A glutamate on a helix of cyanobacterial ClpS, the adapter protein of the ATP-dependent Clp protease, sits at the centre of the site considered here. Around it lie a second glutamate, two asparagines, a cysteine and the edge of a strand. The binder is a nanobody of 123 residues.

Target sequence: MSVETIEKRSTTRKIAPRYRVLLHNDDFNTMEYVVETLLKTVSSLTQPQAVSIMMEAHNSGLALVITCAQEHAEFYCETLNNHGLTSTIEPEE

Starting design: DVQLVESGGGLVQPGGSLRLSCAASGRTSSTRTMGWFRQAPGKEREFIGAINWFNGNTYYALSEKGRFTISRDNSKNTLYLQMNSLRPEDTAVYYCAAAEIPYITSATSFDYWGQGTLVTVSS

The predicted pose of the binder on its target:
């Protein structure tokens, strides 16, 4: 994390924003497909984490997949959408 | 800078259809998302849906399942919202918006906004 007065190499932003990658419920894909796709897309997830994310999206309509740098969040989200899942991102703050 | 101008609003009967247009000028390759919001009287601005401008992927608020379709004409820098099976609760000012970040839904993440076009659904 950069503090404005201490880190001059940063852009004009004080803190590089992180983004939440969100998974939305869908009624089309099987739960097994959703879990498999999460594991293939976000390699840092374990199988229990992917199952938990899928279950939360199913039960609540929306689940947090991961919070990460903007470029990674865009990549994960794009990949999930390209595989037929519904994913969006939002700034952590 | 991007300027957005909505058109196509008006009075329509329940069950009717309407197509809104949003002409974008000054759009650059940094414009990744274009989308639609609406604001009914006394309510917060509500996300309807958006399109990733480069790959054409569309995404929608869950509440709008199946009635609204977003499309684009890239050669004209124009975004469309096709609204079908309109209901009185769809009465609102509809806003076009653009952003540099793909796949966002939060109004605060959109950088450019149109002036809005009024849609009234009433018998």
């Amino acid at each position: 994390m950069s503090v404005e007065t201490i880190e001059k190499r940063s852009t004009t932003r004080k803190i590089a924003p992180r983004y939440r990658v969100l998974l939305h419920n869908d009624d089309f894909n099987t739960m097994e497909y959703v879990v498999e796709t999460l594991l293939k897309t976000v390699s840092s997830l374990t199988q229990p984490q992917a199952v938990s994310i899928m279950m939360e999206a199913h039960n609540s309509g929306l689940a947090l997949v991961i919070t990460c740098a903007q470029e990674h969040a865009e990549f994960y989200c794009e990949t999930l959408n390209n595989h037929g899942l519904t994913s969006t991102i939002e700034p952590e703050e | 800078d991007v300027q957005l101008v909505e058109s196509g609003g008006g009075l329509v009967q329940p069950g009717g259809s309407l197509r809104l247009s949003c002409a974008a000028s000054g759009r650059t390759s940094s414009t990744r998302t274009m989308g639609w919001f609406r604001q009914a009287p006394g309510k917060e601005r509500e996300f309807i849906g958006a399109i990733n401008w480069f790959n054409g992927n569309t995404y929608y608020a869950l509440s709008e399942k199946g009635r609204f379709t977003i499309s684009r004409d890239n050669s004209k820098n124009t975004l469309y919202l096709q609204m079908n099976s309109l209901r009185p609760e769809d009465t609102a000012v509809y806003y076009c918006a653009a952003a540099e970040i793909p796949y966002i839904t939060s109004a605060t993440s959109f950088d450019y906004w149109g002036q809005g076009t009024l849609v009234t659904v009433s018998s």

Every structure and every change in binding described here is computed, and none is measured. Numbering runs sequentially along each chain and follows no antibody scheme.

At the start, the central glutamate, E78, takes hydrogen bonds from the binder's N52 and N55 in CDR2 and Y103 in CDR3. The binder's R32 and P102 meet target E74, its I101 rests on Y19 and Q70, and its Y59 and T105 lie against T88. Framework residue K65 forms a salt bridge with target D27.

## Step 1: position 103

With Y to M at position 103, predicted binding is greatly reduced. The tyrosine lies against the target's C77, E78 and N81, hydrogen-bonds to E78, and pairs its backbone with that of I89. The methionine variant cannot be placed reliably, which suggests that a flexible, nonpolar chain cannot replace the ring and its hydroxyl.

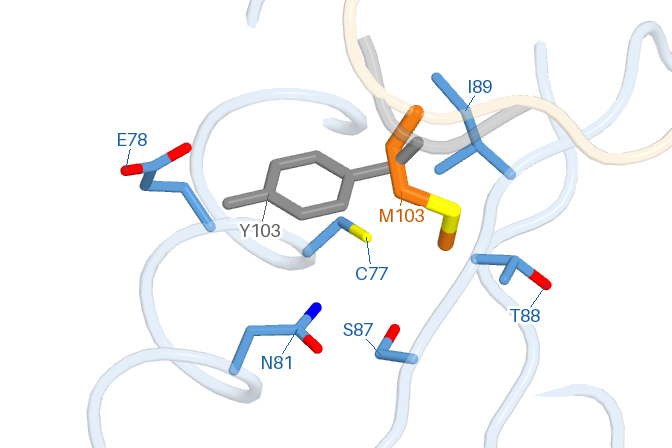
Y to M at position 103, overlaid on the earlier pose, with the old side chain gray, the new one orange and target residues, including C77, E78 and N81, blue. Dashes in these pictures mark polar contacts in a single prediction; only those that persist from model to model count as bonds in the text.

## Step 2: position 104

The binder bearing I to T at position 104 is predicted to engage the target less tightly than the starting design. This CDR3 isoleucine only grazes target I89, yet the threonine variant has no dependable placement. So light a contact does not readily explain the loss, though nonpolar character may matter here.

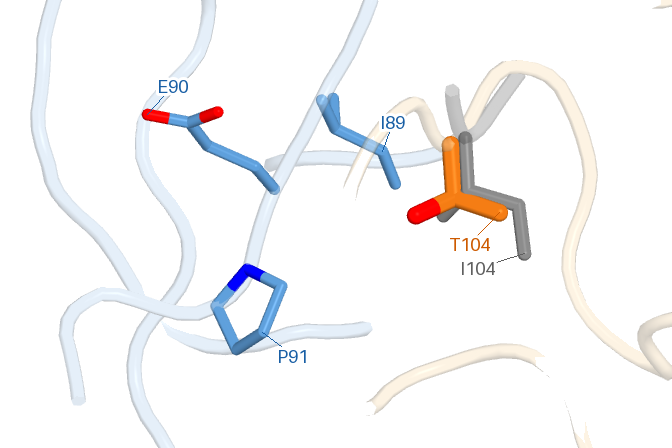
I to T at position 104, beside target I89, E90 and P91.

## Step 3: position 32

The mutation is R to Y at position 32, in CDR1, and the computed outcome is a decline in binding. Arginine forms a salt bridge with target E74, which neutral tyrosine cannot do. The variant's binding mode is uncertain, but the missing charge is a plausible cause.

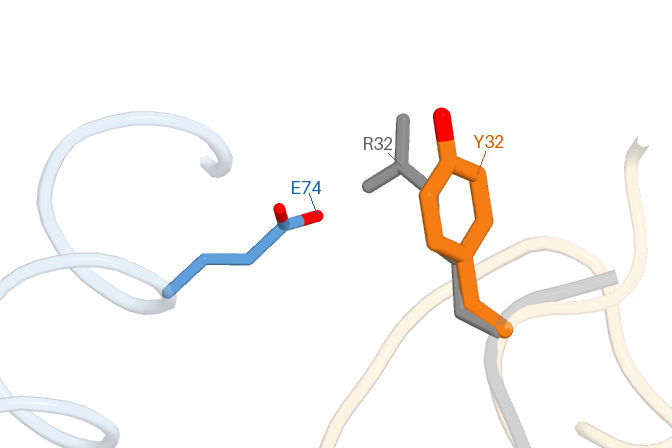
R to Y at position 32, overlaid on the earlier pose near target E74.

## Step 4: position 103

Relative to the starting design, Y to F at position 103 makes the modelled interaction far weaker. Phenylalanine keeps the ring and lacks only the hydroxyl, yet no convincing complex emerges. This points to the hydrogen bond with target E78 as a major part of what tyrosine supplies.

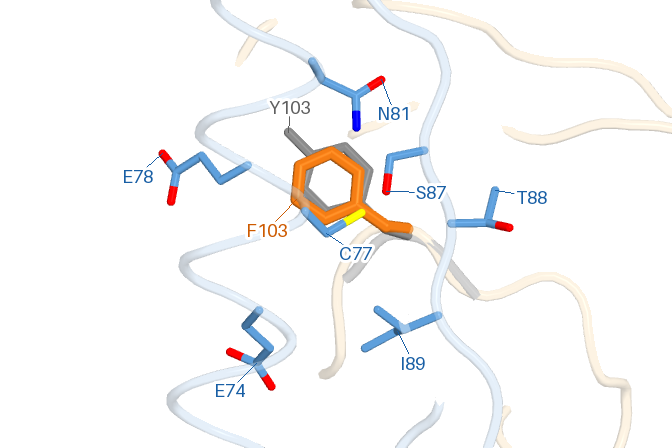
Y to F at position 103, among target C77, E78, N81 and I89.

## Step 5: position 104

After I to M at position 104, predicted affinity is about the same. Where isoleucine brushes target I89, the longer methionine settles against Y19, I89 and P91. The wider contact brings no evident gain, perhaps because ordering a flexible chain has a cost, and isoleucine stays.

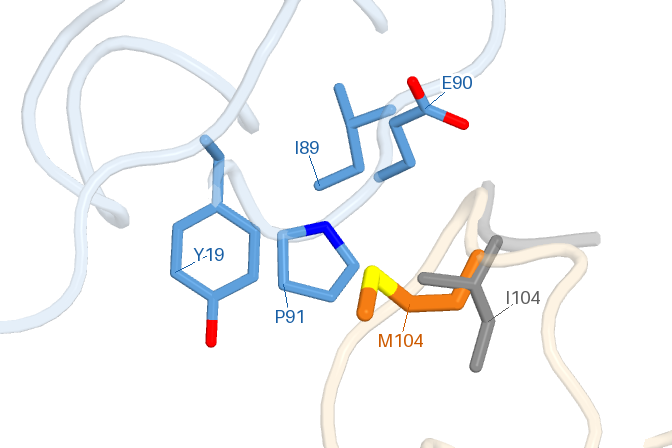
I to M at position 104, with target Y19, I89 and P91.

## Step 6: position 57

With N to R at position 57, in CDR2, binding is expected to be enhanced. Asparagine only skims the target's E78, N81 and N82, whereas arginine lies along N81 and hydrogen-bonds to its backbone. The added reach seems to outweigh the loss of the bond between binder N52 and target E78. This variant becomes the best design so far.

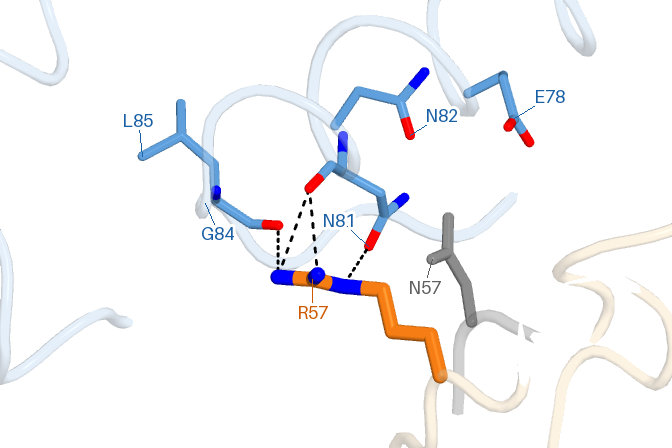
N to R at position 57, near target E78, N81 and N82.

## Step 7: position 103

The binder bearing Y to I at position 103 is predicted to hold the target far less tightly than the best design so far. Its position on the target is unresolved. Short, branched isoleucine has no group to bond with target E78, and probably cannot match the ring's fit against C77 and N81.

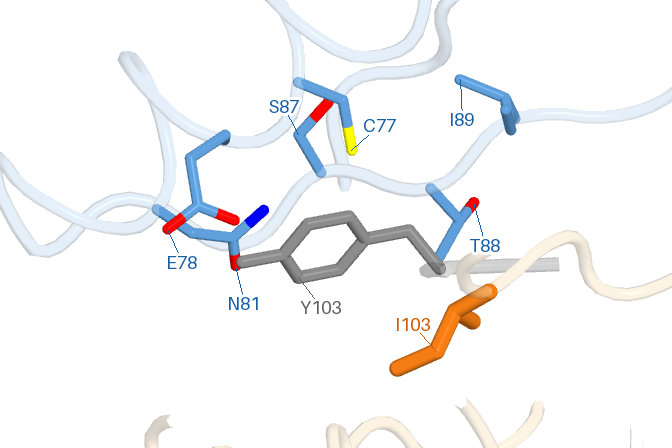
Y to I at position 103, overlaid on the earlier pose by target C77, E78 and N81.

## Step 8: position 57

The binder receives R to T at position 57, and the result is a steep decline in computed binding. No reliable complex is found. Threonine is probably too short to reproduce arginine's packing and hydrogen bond at target N81, so arginine stays.

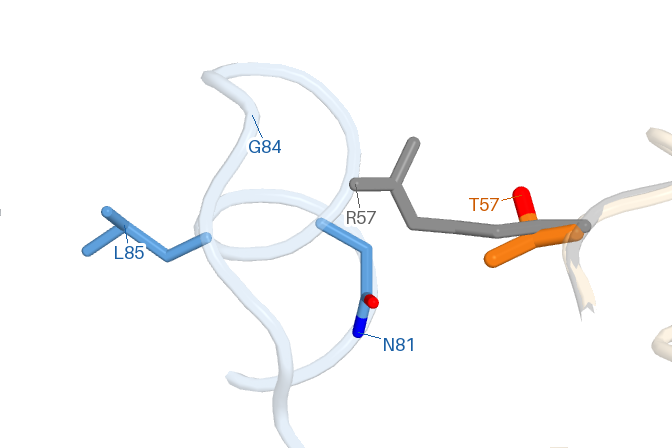
R to T at position 57, overlaid on the earlier pose by target N81, G84 and L85.

## Step 9: position 55

Relative to the best design so far, N to T at position 55 leaves the predicted interaction about as strong. In this design the asparagine makes only glancing contact with target E78, and threonine does likewise. One small polar residue appears to serve as well as the other, and N55 is kept.

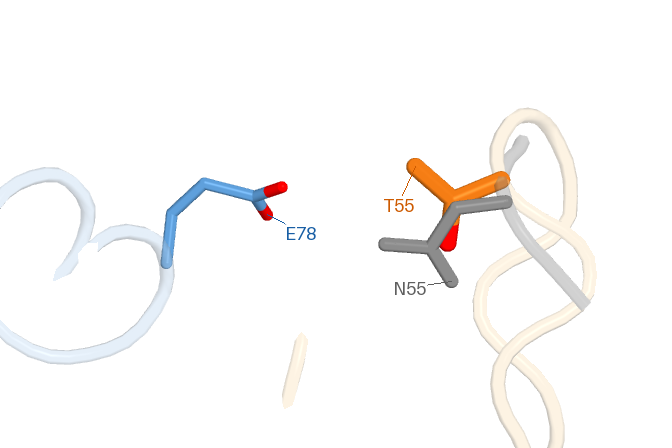
N to T at position 55, next to target E78.

## Step 10: position 103

After Y to K at position 103, predicted affinity is sharply diminished. Lysine could in principle pair with target E78, but the variant finds no settled orientation. A complementary charge apparently cannot make up for tyrosine's combination of packing and hydrogen bonding along the helix.

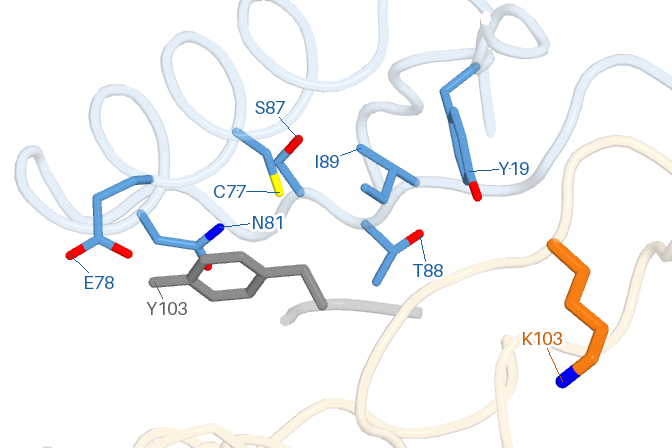
Y to K at position 103, overlaid on the earlier pose by target C77, E78 and N81.

## Step 11: position 57

With R to K at position 57, modelled binding is enhanced. Arginine leans on target N81 and bonds to its backbone, while lysine hydrogen-bonds to both N81 and the backbone of L85. The charge is unchanged, so the compact amino tip may simply fit better between these acceptors. K57 is carried forward.

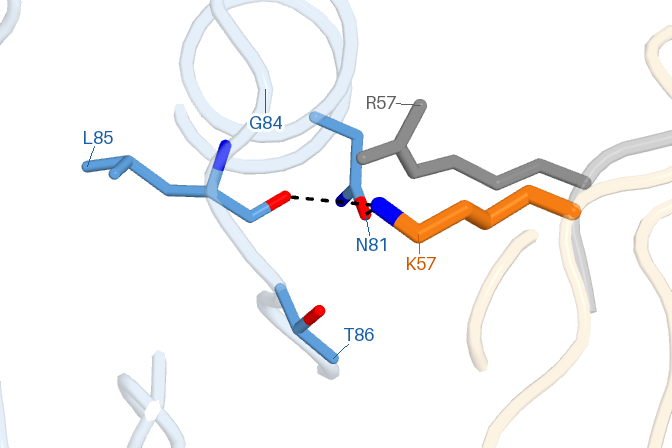
R to K at position 57, with target N81, G84, L85 and T86.

## Step 12: positions 57, 104 and 106

The binder bearing K to F at position 57, I to V at position 104 and S to K at position 106 is predicted to bind less tightly than the best design so far. Phenylalanine rests on target N81 without lysine's hydrogen bonds, and valine scarcely reaches target I89, against which isoleucine packs in this design. In CDR3, K106 trades serine's contact with target P91 for packing and a salt bridge with E90.

The binder's L62 also loses its packing with target G61, as does its Y103 with N81. The new salt bridge seems not to offset these losses, although no single mutation can be blamed.

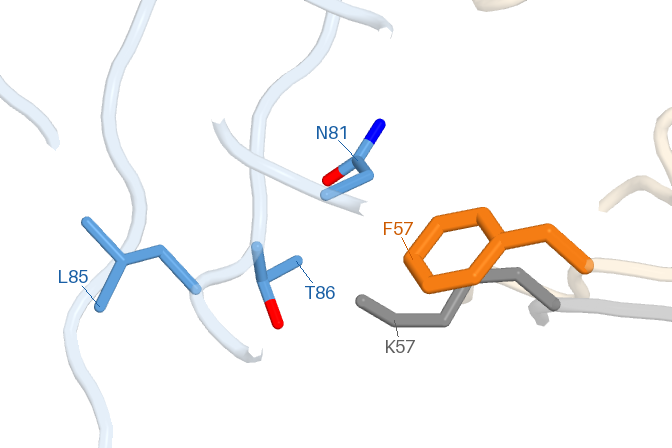
K to F at position 57, with target N81, L85 and T86.

## Step 13: position 103

The mutation is Y to N at position 103, and the predicted outcome is a large decline. Asparagine keeps the backbone bond to target I89 and still touches C77, but the contacts with E78 and N81 disappear. Backbone pairing thus appears insufficient without a side chain that reaches along the helix.

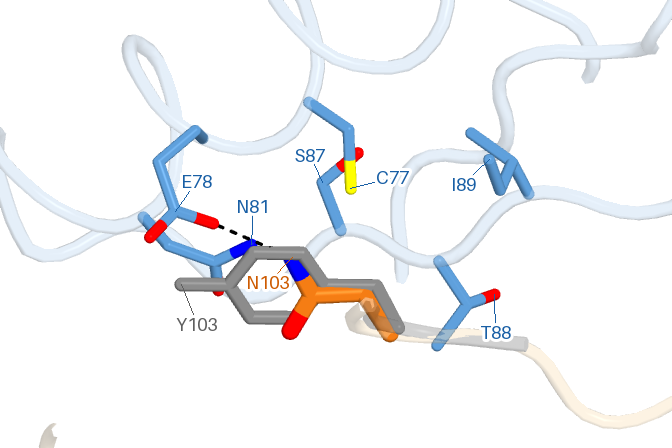
Y to N at position 103, among target C77, E78, N81 and I89.

## Step 14: position 103

Relative to the best design so far, Y to H at position 103 makes the computed interaction much weaker. The variant has no trustworthy placement. Histidine is aromatic and can donate a hydrogen bond, but its smaller ring probably cannot reach target E78 while lying against C77 and N81.

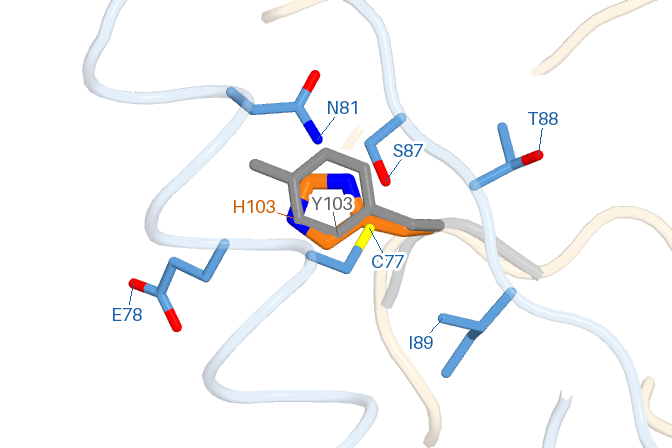
Y to H at position 103, beside target C77, E78 and N81.

## Step 15: positions 55, 102 and 103

After N to Y at position 55, P to N at position 102 and Y to L at position 103, predicted affinity is greatly diminished. Beforehand, N55 grazes target E78, P102 rests on E74 and Y103 spans helix and strand. Afterwards, the arrangement is unclear. Losing Y103 could suffice, given the earlier steps, but the other mutations may contribute.

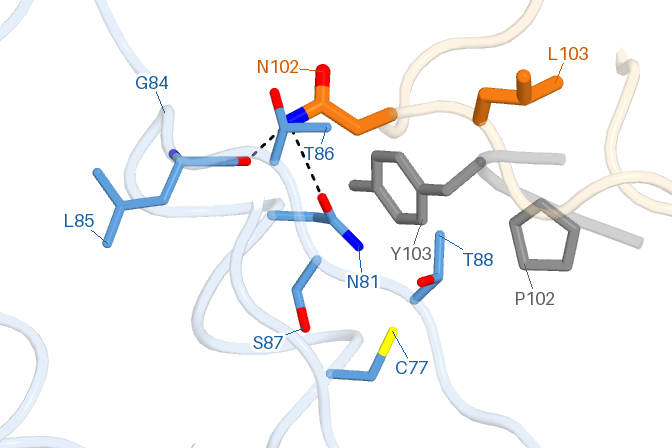
Y to L at position 103 and P to N at position 102, near target C77, N81 and T88.

## Step 16: positions 57, 100 and 102

With K to R at position 57, E to T at position 100 and P to I at position 102, binding is predicted to improve. In place of lysine's bonds to target N81 and L85, arginine forms a salt bridge with E78, lies against N81 and hydrogen-bonds to N82. In CDR3, T100 lightly touches target E74, where E100 has no steady contact. I102 keeps proline's packing against E74 and adds a hydrogen bond through its backbone, which now has the amide hydrogen that proline lacks.

Elsewhere, contacts seen at the start return: binder R32 with target E74, N55 with E78, and I101 with Q70. Removing a negative charge near an acidic helix may also help, but the credit cannot be divided. All three mutations are carried forward.

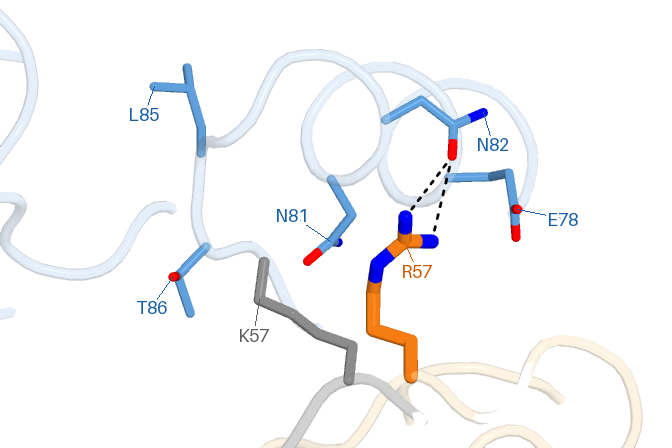
K to R at position 57, with target E78, N81, N82 and L85.

## Step 17: positions 100, 102 and 103

The binder bearing T to Y at position 100, I to H at position 102 and Y to S at position 103 is expected to bind far less tightly than the best design so far. It cannot be positioned with confidence. Serine is probably too small to replace tyrosine at target E78, and the new rings may crowd E74, which T100 and I102 touch.

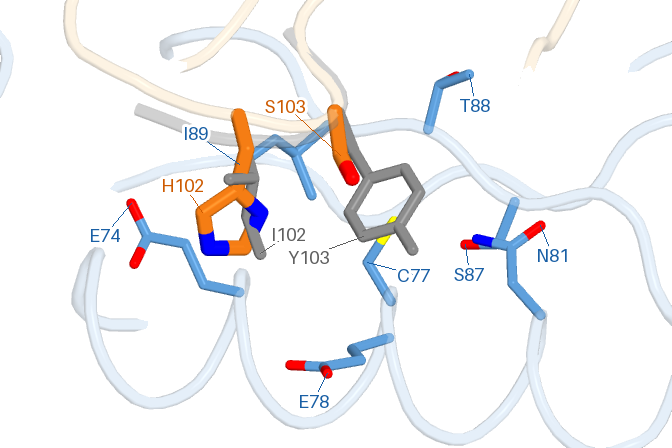
Y to S at position 103 and I to H at position 102, near target E74, C77 and E78.

## Step 18: positions 101, 103 and 104

The mutations are I to R at position 101, Y to R at position 103 and I to F at position 104, and computed binding falls steeply. Beforehand, I101 covers target Y19, Q70 and E74, and I104 covers Y19 and I89. No credible complex results. The loss of Y103 and its bond to target E78 is a likely cause, possibly compounded by disturbed packing around Y19.

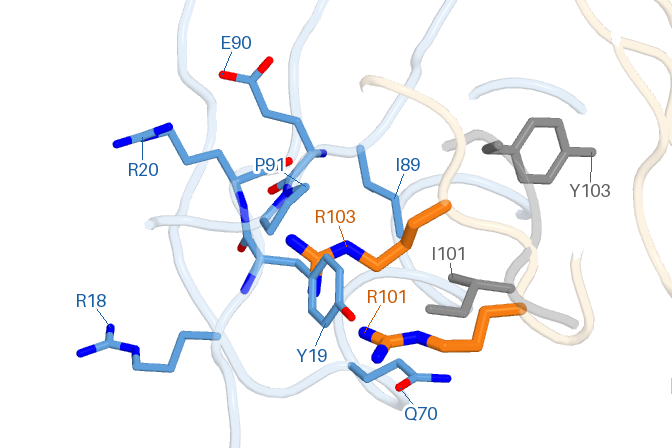
Y to R at position 103 and I to R at position 101, overlaid on the earlier pose by target Y19, Q70 and I89.

## The best design and what the target wants

The best design overall comes from step 16 and differs from the start by R57, T100 and I102. Its predicted binding is far better than the starting design's, with moderate confidence in the modelled interface.

Final design: DVQLVESGGGLVQPGGSLRLSCAASGRTSSTRTMGWFRQAPGKEREFIGAINWFNGRTYYALSEKGRFTISRDNSKNTLYLQMNSLRPEDTAVYYCAAATIIYITSATSFDYWGQGTLVTVSS

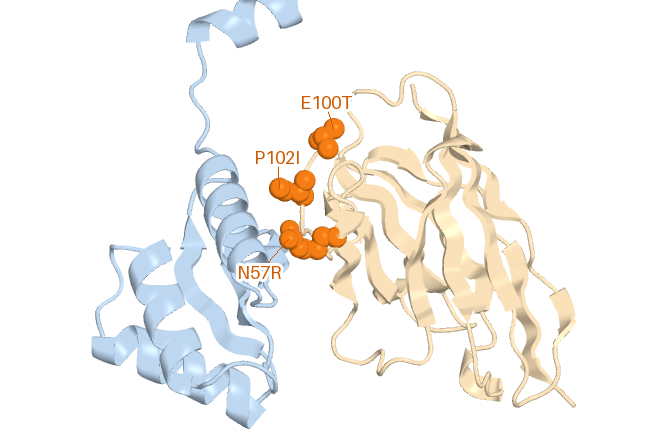
The whole final complex, with the target pale blue, the binder pale orange and the side chains that differ from the start as orange spheres.

Above all, the predictions favor tyrosine at binder position 103, with its ring against the target's helix, its hydroxyl at E78 and its backbone paired with I89. Every replacement tried fares far worse, even phenylalanine. At position 57 they favor a long, positive hydrogen-bond donor that reaches target N81. Lysine wins the direct comparison, while arginine serves in the best combination.

Near target E74, the predictions favor arginine at binder position 32, along with neutral T100 and nonpolar I102, whose support comes only as a set with R57. Nonpolar side chains at 101 and 104 cover the patch around target Y19, and Y59, T105 and S106 line the strand. Methionine at 104 and threonine at 55 are tolerated where tried. The changes to avoid are replacing Y103, shortening residue 57, removing the charge at 32 and placing a small polar residue at 104.